The target is an archaeal thioredoxin.

Target sequence: MKIKVYGSSGCEKCSSLKEKIEEVIDELDNEKQLKVEKIEDMAEMASKGIMSTPAVSISGEVKFRGRLPSKEEIREELI

Starting nanobody, numbered sequentially like the target: DVQLQASGGGSVQAGGSLRLSCVASQNIDDFIIVGWYRQVPGSQRERVALILGRYIFYAGSVEGRFTISRDNAKNSIYLQMNNLKPEDSAVYYCRAVDDDTYWGQGTQVTVSS

Structure prediction before any mutation:
Amino acid sequence: MKIKVYGSSGCEKCSSLKEKIEEVIDELDNEKQLKVEKIEDMAEMASKGIMSTPAVSISGEVKFRGRLPSKEEIREELI
Amino acid sequence: DVQLQASGGGSVQAGGSLRLSCVASQNIDDFIIVGWYRQVPGSQRERVALILGRYIFYAGSVEGRFTISRDNAKNSIYLQMNNLKPEDSAVYYCRAVDDDTYWGQGTQVTVSS
């Protein structure tokens, strides 16, 4: 299962969100099978209709746009 | 290819219990998510109980009555269903997720009043 965080390299909120998701994965003890990737590719963001960052996709489907989800919200979208 | 075989359904009276089993063709630890869904004809499948690592989810309608568990030695996932109600009647499907999603064929649970 791939989790992608969208945003530019200068986006502090996007980097913090990636770290938050990594903390959730660690708490789940699931690092072998859950991976988080930061996506800075503007073409990929446009192809998914992402106009606001940070954004998060899980298994290719965008779940959060333009806001920072809670850990509980992240877990809910994984299931 | 992953195969999931669900069993243990049947007919019971309200207040009764059933235990569903799902046997996987590979080690349960290979999946990110394992669990149970149910579907009533004409409705979408709904989440019943799922295991995601150390996190266990229960639908509010079943919390306190249903218990999900797993036995890695038997490549099996279980759903213990206690205090069954007529509204629990459905086809129950086991689900497993890695990079792909896999479904069992389903097992019918019928609860009569």
């Amino acid at each position: 299962m791939k989790i992608k965080v969208y945003g530019s390299s200068g986006c502090e909120k996007c980097s913090s969100l990636k770290e938050k998701i990594e903390e959730v994965i660690d708490e789940l003890d699931n690092e072998k099978q859950l991976k988080v990737e930061k996506i800075e590719d503007m073409a990929e963001m446009a192809s998914k209709g992402i106009m606001s960052t940070p954004a998060v996709s899980i298994s290719g489907e965008v779940k959060f746009r333009g806001r920072l989800p809670s850990k509980e919200e992240i877990r809910e979208e994984l299931i | 290819d992953v195969q999931l075989q669900a069993s243990g359904g049947g007919s019971v009276q309200a207040g009764g219990s059933l235990r569903l089993s799902c046997v996987a063709s590979q080690n349960i630890d290979d999946f990110i998510i394992v669990g149970w869904y149910r579907q009533v004809p004409g409705s979408q499948r709904e989440r019943v109980a799922l295991i995601l690592g150390r996190y266990i989810f229960y639908a509010g309608s079943v919390e306190g009555r249903f218990t999900i568990s797993r036995d890695n030695a038997k490549n099996s996932i279980y759903l213990q269903m206690n205090n069954l109600k007529p509204e629990d009647s459905a086809v129950y499907y086991c689900r497993a997720v890695d990079d792909d999603t896999y479904w069992g064929q389903g097992t019918q649970v019928t609860v009569s009043s």

Every effect on binding described here, like every structure, comes from computation rather than experiment.

## Mutant 1

If the starting binder acquires I32T+I33A+V97R, which way does predicted binding move?

Result: Upward, and this becomes the baseline. In CDR1, Thr32 keeps isoleucine's contacts with target Met1 and Leu34 and adds a hydrogen bond to Met1's backbone, while Ala33 lets go of target Ile79. In CDR3, Val97 only grazed the target; the longer, positive Arg97 reaches its Glu61 for a salt bridge and its Glu77 backbone for a hydrogen bond, despite its like-charged Lys63 nearby. The pose also shifts, so no single edit earns the credit.

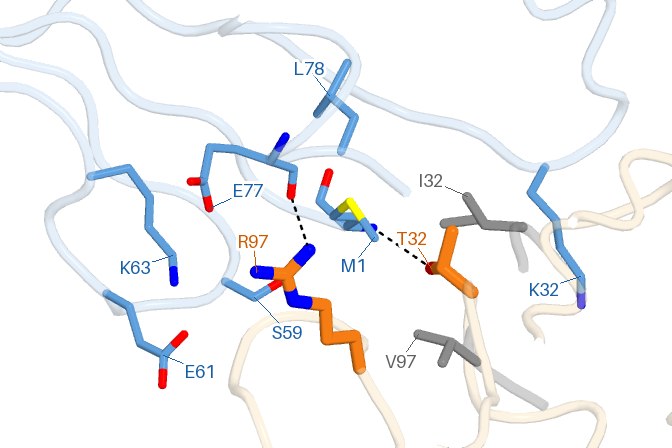
I32T and V97R near target Met1, Glu61 and Glu77, with old side chains gray, new ones orange and target residues blue. Only one of the repeated predictions is pictured each time, with dashes for its possible hydrogen bonds; only those that persist from model to model count as bonds in the text.

## Mutant 2

Would L50F+L52V+R97G change how the binder is predicted to hold the target?

Result: Yes, far more weakly, with no reliable placement. In CDR2, Leu50 rested on target Ile79 and Leu52 only brushed the surface. Glycine cannot supply Arg97's salt bridge, a plausible part of the loss.

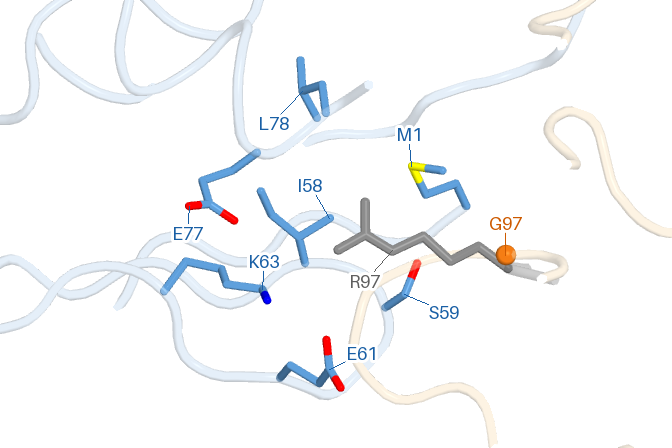
R97G laid on the baseline pose, near target Glu61 and Glu77.

## Mutant 3

Assuming D98Y were built, would we expect it to beat the baseline?

Result: No, it falls far short, and its docking is uncertain. The binder's Asp98 hydrogen-bonded to the backbone of target Met1. A small acid probably suits this chain end better than a bulky ring does.

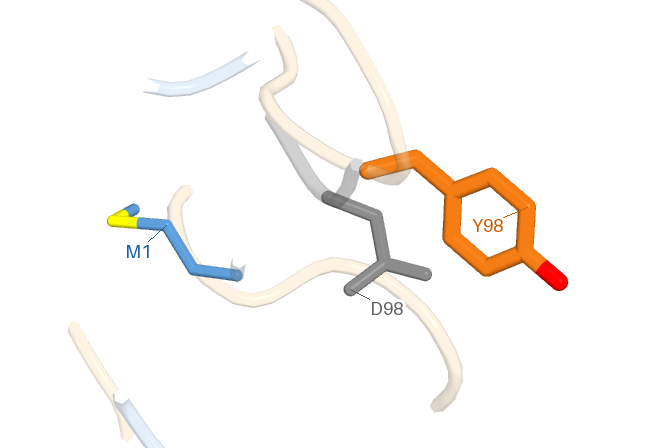
D98Y laid on the baseline pose, beside target Met1.

## Mutant 4

Would L50F+Y55S make the binder better?

Result: Probably not; it looks worse. Phe50 keeps leucine's contact with target Ile79 and adds Leu78. But CDR2's Tyr55 hydrogen-bonded to target Arg75, whereas the short serine merely skims target Asp29. That lost reach may outweigh the added packing.

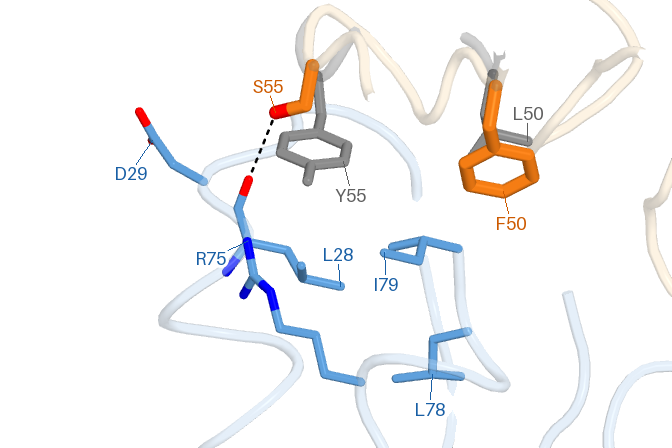
L50F and Y55S near target Asp29, Arg75, Leu78 and Ile79.

## Mutant 5

In your opinion, does D29W+D30E push predicted affinity up or down?

Result: Up, by a lot, and both CDR1 edits carry forward. Trp29 bonds to target Lys32 through its backbone, as aspartate did, and adds packing against target Glu31. Replacing an acid beside that glutamate with a broad ring may help. Glu30 lightly touches target Lys32, where Asp30 had no steady contact. The pose shifts too, bringing the binder's Ala33 onto target Ile79 and its Leu52 onto target Leu28.

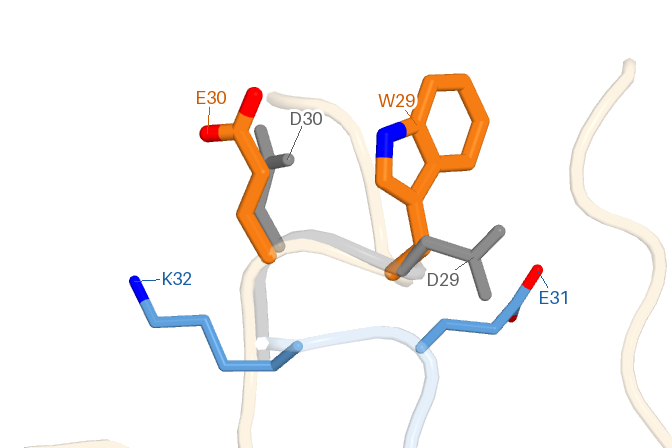
D29W and D30E near target Glu31 and Lys32, with the old binder laid on the new pose.

## Mutant 6

Should W29D+E30D+R97V be considered a downgrade in predicted binding?

Result: Yes, a steep one, without a dependable pose. All three edits restore starting residues. They remove the ring that lay on target Glu31 and the arginine that now bonded to the backbone of target Glu77 and Ile79.

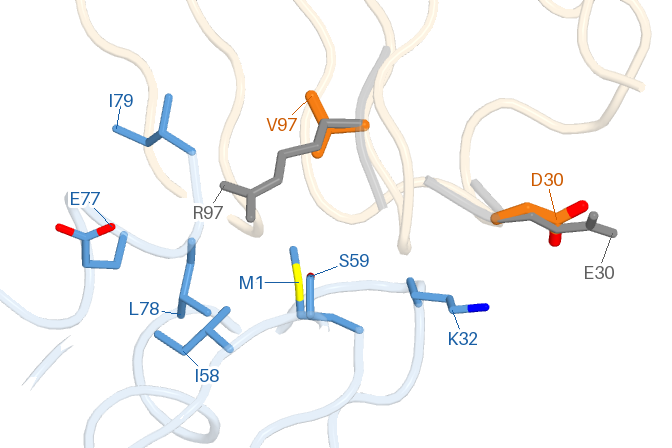
R97V and E30D laid on the baseline pose, near target Lys32, Glu77 and Ile79.

## Mutant 7

Suppose the baseline acquires T32L: where does modelled binding go?

Result: Downward. Leucine keeps threonine's contacts with target Met1, Asn30 and Leu34 and adds Leu78. Yet the binder's Asp98 loses its hydrogen bond to target Met1, and its Asn72 loses one to target Glu31. The extra bulk may unsettle the rest of the interface.

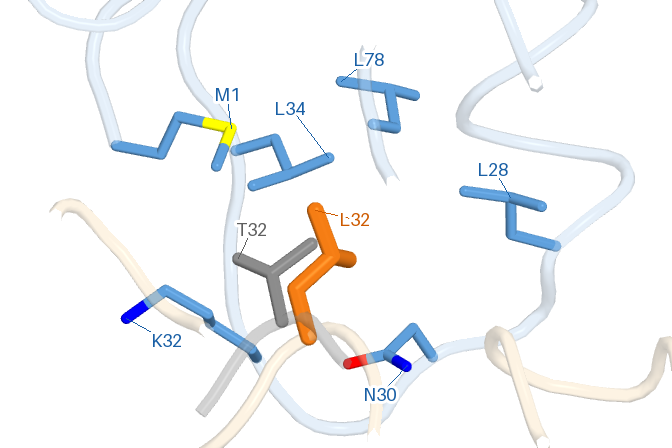
T32L among target Met1, Asn30, Leu34 and Leu78.

## Mutant 8

Would T32P+L50K+D98I alter the predicted grip on the target?

Result: Yes, it is much weaker, and no clear arrangement emerges. Proline lacks a backbone NH where Thr32's backbone bonded to target Asn30. Lysine brings charge where Leu50 met the oily target Ile79, and isoleucine cannot replace Asp98's salt bridge to target Lys32. Any of these could contribute.

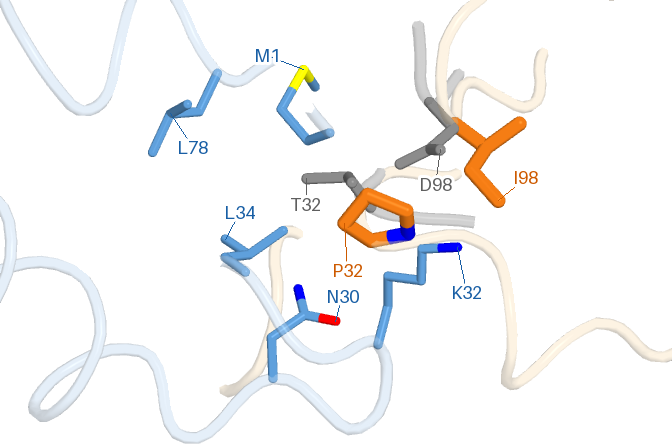
T32P and D98I laid on the baseline pose, near target Met1, Asn30 and Lys32.

## Mutant 9

If F31D+T32M+L52Q were made, would it outdo the baseline in the model?

Result: No, it trails badly and has no trustworthy pose. The binder's Phe31 made little contact. Methionine enlarges position 32, and glutamine puts a polar group where Leu52 met target Leu28 and Leu78, both plausible costs.

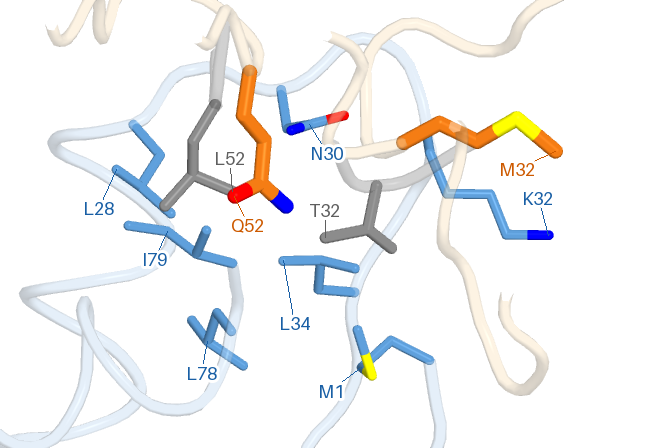
L52Q and T32M laid on the baseline pose, near target Met1, Leu28 and Leu78.

## Mutant 10

Would E30D+G53R improve the binder?

Result: Probably not; it looks much worse, with its placement unresolved. Glu30 only grazed target Lys32. CDR2's Gly53 lay near target Leu28 and Asn30, where arginine may not fit, though its effect is not isolated.

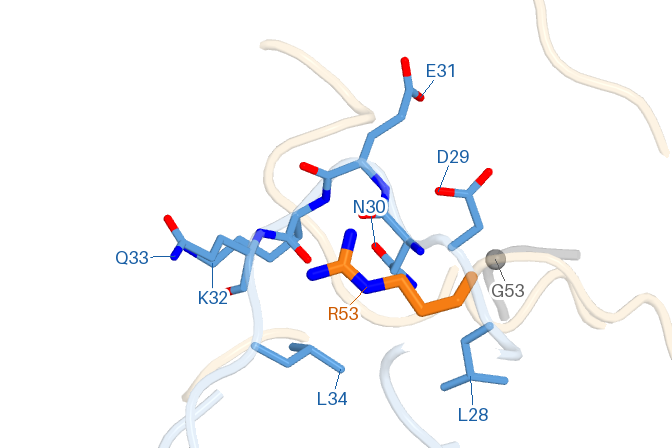
G53R laid on the baseline pose, near target Leu28 and Asn30.

## Mutant 11

What is your view: does W29D+R97V raise or lower predicted affinity?

Result: It lowers it sharply, leaving the docking in doubt. Unlike mutant 6, this one keeps Glu30, which evidently cannot offset losing both Trp29's packing on target Glu31 and Arg97's bonds to the target's tail.

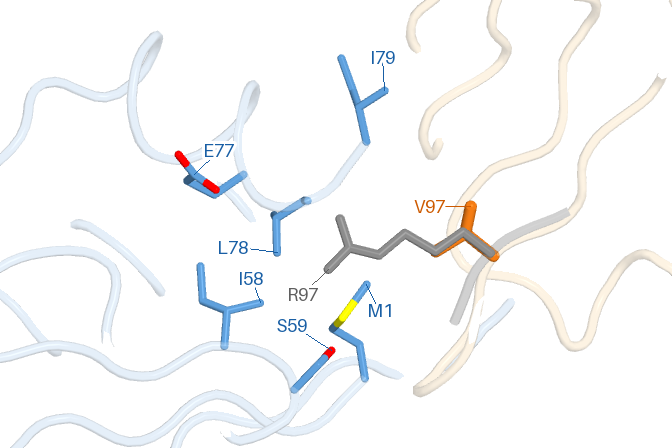
R97V laid on the baseline pose, near target Glu77 and Ile79.

## Mutant 12

Should we expect T32W to be a step down from the baseline?

Result: Yes, a large one. Tryptophan keeps threonine's contacts, adds packing on target Lys32 and hydrogen-bonds to the backbone of target Leu78. However, the binder's Arg97 and Asp98 both lose hold of target Met1. As with leucine, a larger residue here seems to disturb CDR3.

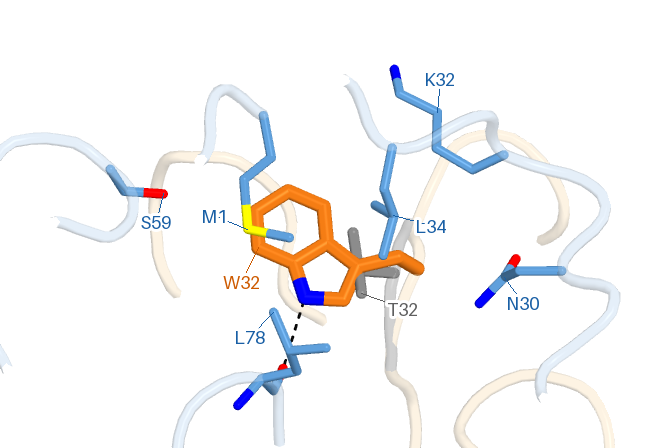
T32W among target Met1, Lys32, Leu34 and Leu78.

## Mutant 13

Imagine the baseline with E30D+F31L+R97L: which way does computed binding shift?

Result: Far downward, with no settled pose. The binder's Glu30 and Phe31 made only glancing contacts. Leucine could perhaps pack on target Met1 as Arg97 did, but its side chain cannot hydrogen-bond to target Glu77 or Ile79.

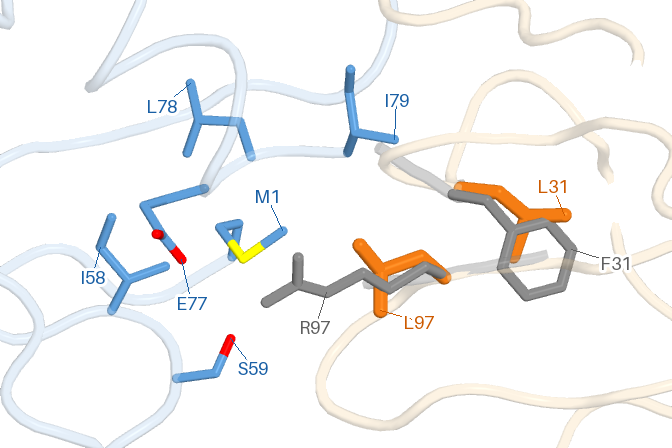
R97L and F31L laid on the baseline pose, near target Met1, Glu77 and Ile79.

## Mutant 14

Would A33S leave the binder holding the target any differently?

Result: Yes, more strongly by prediction, so it joins the baseline. Serine sits against target Ile79 as alanine did, and its hydroxyl finds no target hydrogen bond. The benefit may be indirect: the binder's Leu52 and Tyr55 now pack on Ile79, while its Arg97 trades packing there for a bond to the backbone of target Leu78.

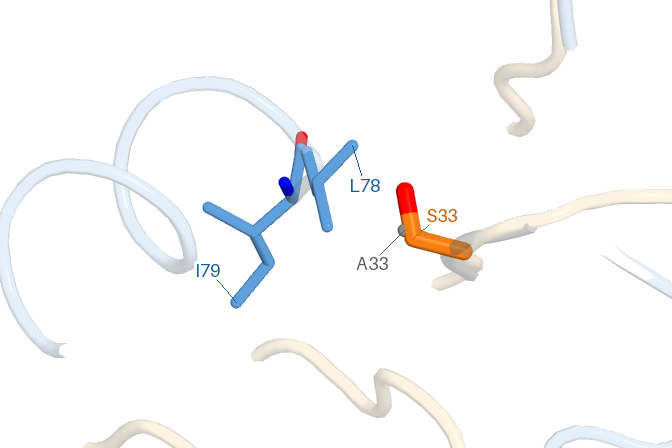
A33S beside target Leu78 and Ile79.

## Mutant 15

Were L50D+L52F+R54Y built, would it be expected to surpass the baseline?

Result: No, it is far behind, and cannot be placed with confidence. Aspartate brings charge against target Ile79, phenylalanine may crowd Leu52's spot among target Leu28, Leu78 and Ile79, and tyrosine forfeits Arg54's salt bridge to target Asp29.

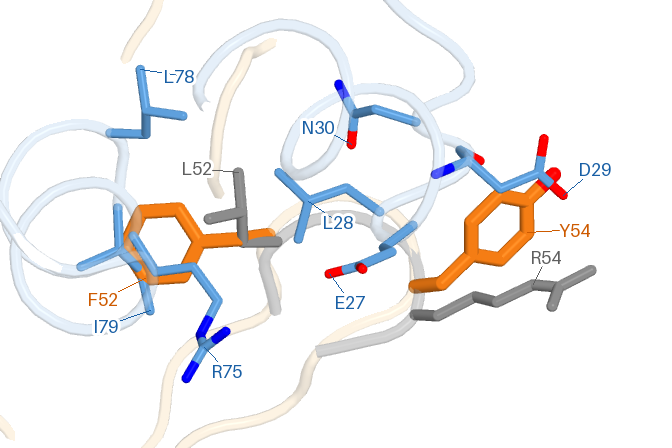
L52F and R54Y laid on the baseline pose, near target Leu28, Asp29 and Ile79.

## Mutant 16

Does E30Y+F31T+Y55E make for a better binder?

Result: Probably not; it looks far worse. Tyr30 loses Glu30's backbone bond to target Lys32, and Thr31 makes no steady contact. Glu55 gives up tyrosine's packing on target Arg75 and Ile79 and, despite its charge, forms no salt bridge. The pose shifts, and the binder's Trp29 leaves target Glu31.

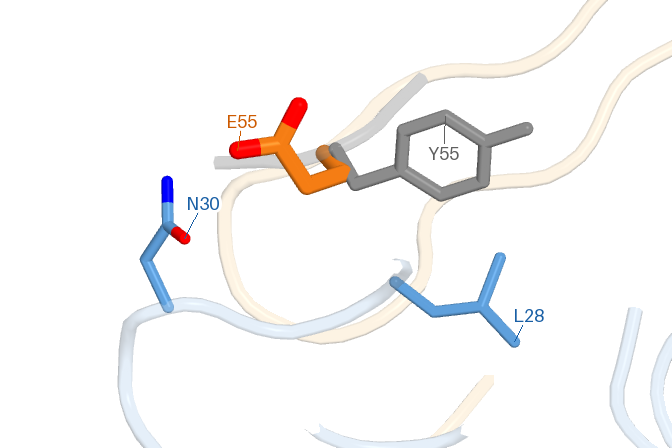
Y55E near target Leu28 and Asn30, with the old binder laid on the new pose.

## Mutant 17

Would you say W29D+E30D+G53R sends predicted affinity up or down?

Result: Well down, with no convincing pose. Trp29's ring no longer covers target Glu31. The backbones of Glu30 and Gly53 bonded to target Lys32 and Asn30 respectively, close approaches that the new side chains may disrupt.

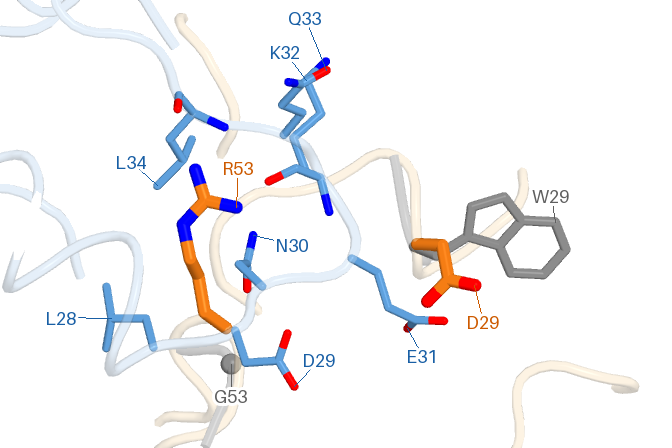
G53R and W29D laid on the baseline pose, near target Asn30 and Glu31.

## Mutant 18

Does E30D+Y55F+R97L count as a predicted downgrade?

Result: Yes, a severe one, and its position on the target is unclear. Two edits are mild, shortening Glu30 and removing Tyr55's hydroxyl. Losing Arg97's bonds to target Glu77, Leu78 and Ile79 is a likely cause, although every mutant carrying E30D also fares badly.

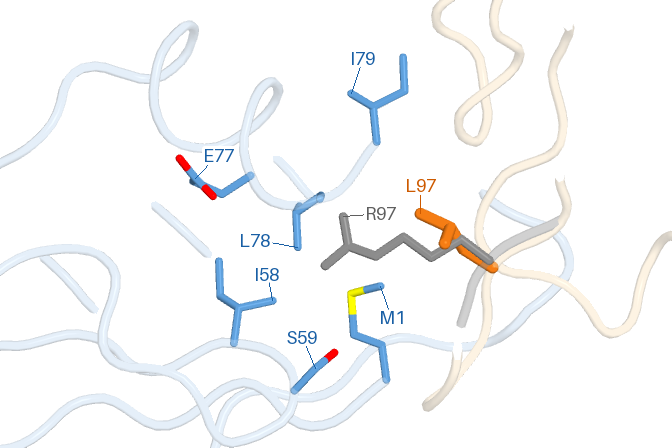
R97L laid on the baseline pose, near target Glu77, Leu78 and Ile79.

## What the target wants

The best design is mutant 14, which carries D29W+D30E+I32T+I33S+V97R and is predicted to bind far better than the start, in a confidently modelled pose.

Final sequence: DVQLQASGGGSVQAGGSLRLSCVASQNIWEFTSVGWYRQVPGSQRERVALILGRYIFYAGSVEGRFTISRDNAKNSIYLQMNNLKPEDSAVYYCRARDDDTYWGQGTQVTVSS

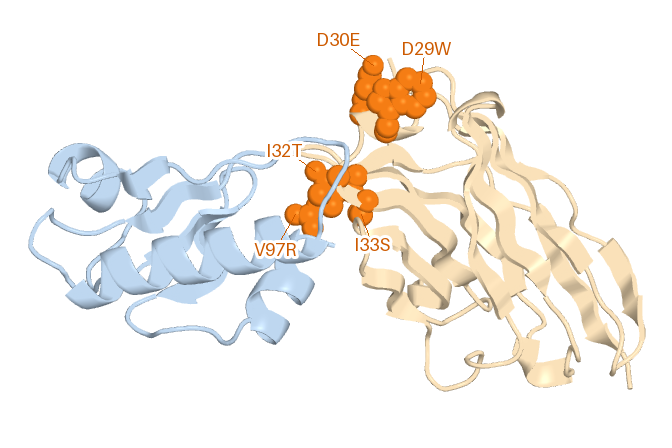
The final complex, with the target pale blue, the binder pale orange and side chains that differ from the start as orange spheres.

The predictions favor a binder that grips both ends of the target chain and the stretch from Leu28 to Leu34. At the C-terminal end, the binder's Arg97 and Arg95 bond to exposed backbone, its Arg47 pairs with target Glu76, and its Leu50, Leu52 and Tyr55 supply hydrophobic cover for target Ile79. At the N-terminal end, the binder's Asp98 and Asp99 bond to the backbone of target Met1 and Lys2. Along the middle stretch, the binder offers Trp29 and Arg70 to target Glu31, Arg54 to target Asp29, and the backbones of Glu30 and Gly53 to target Lys32 and Asn30.

Single edits give the firmest guidance: the predictions favor small polar residues at binder positions 32 and 33, and aspartate over tyrosine at 98. Combined edits suggest, less certainly, avoiding charge at 50, bulk at 53, and the loss of Trp29, Glu30, Tyr55 or Arg97. Above all, avoid enlarging position 32, where the extra contacts come at the cost of CDR3's hold on target Met1.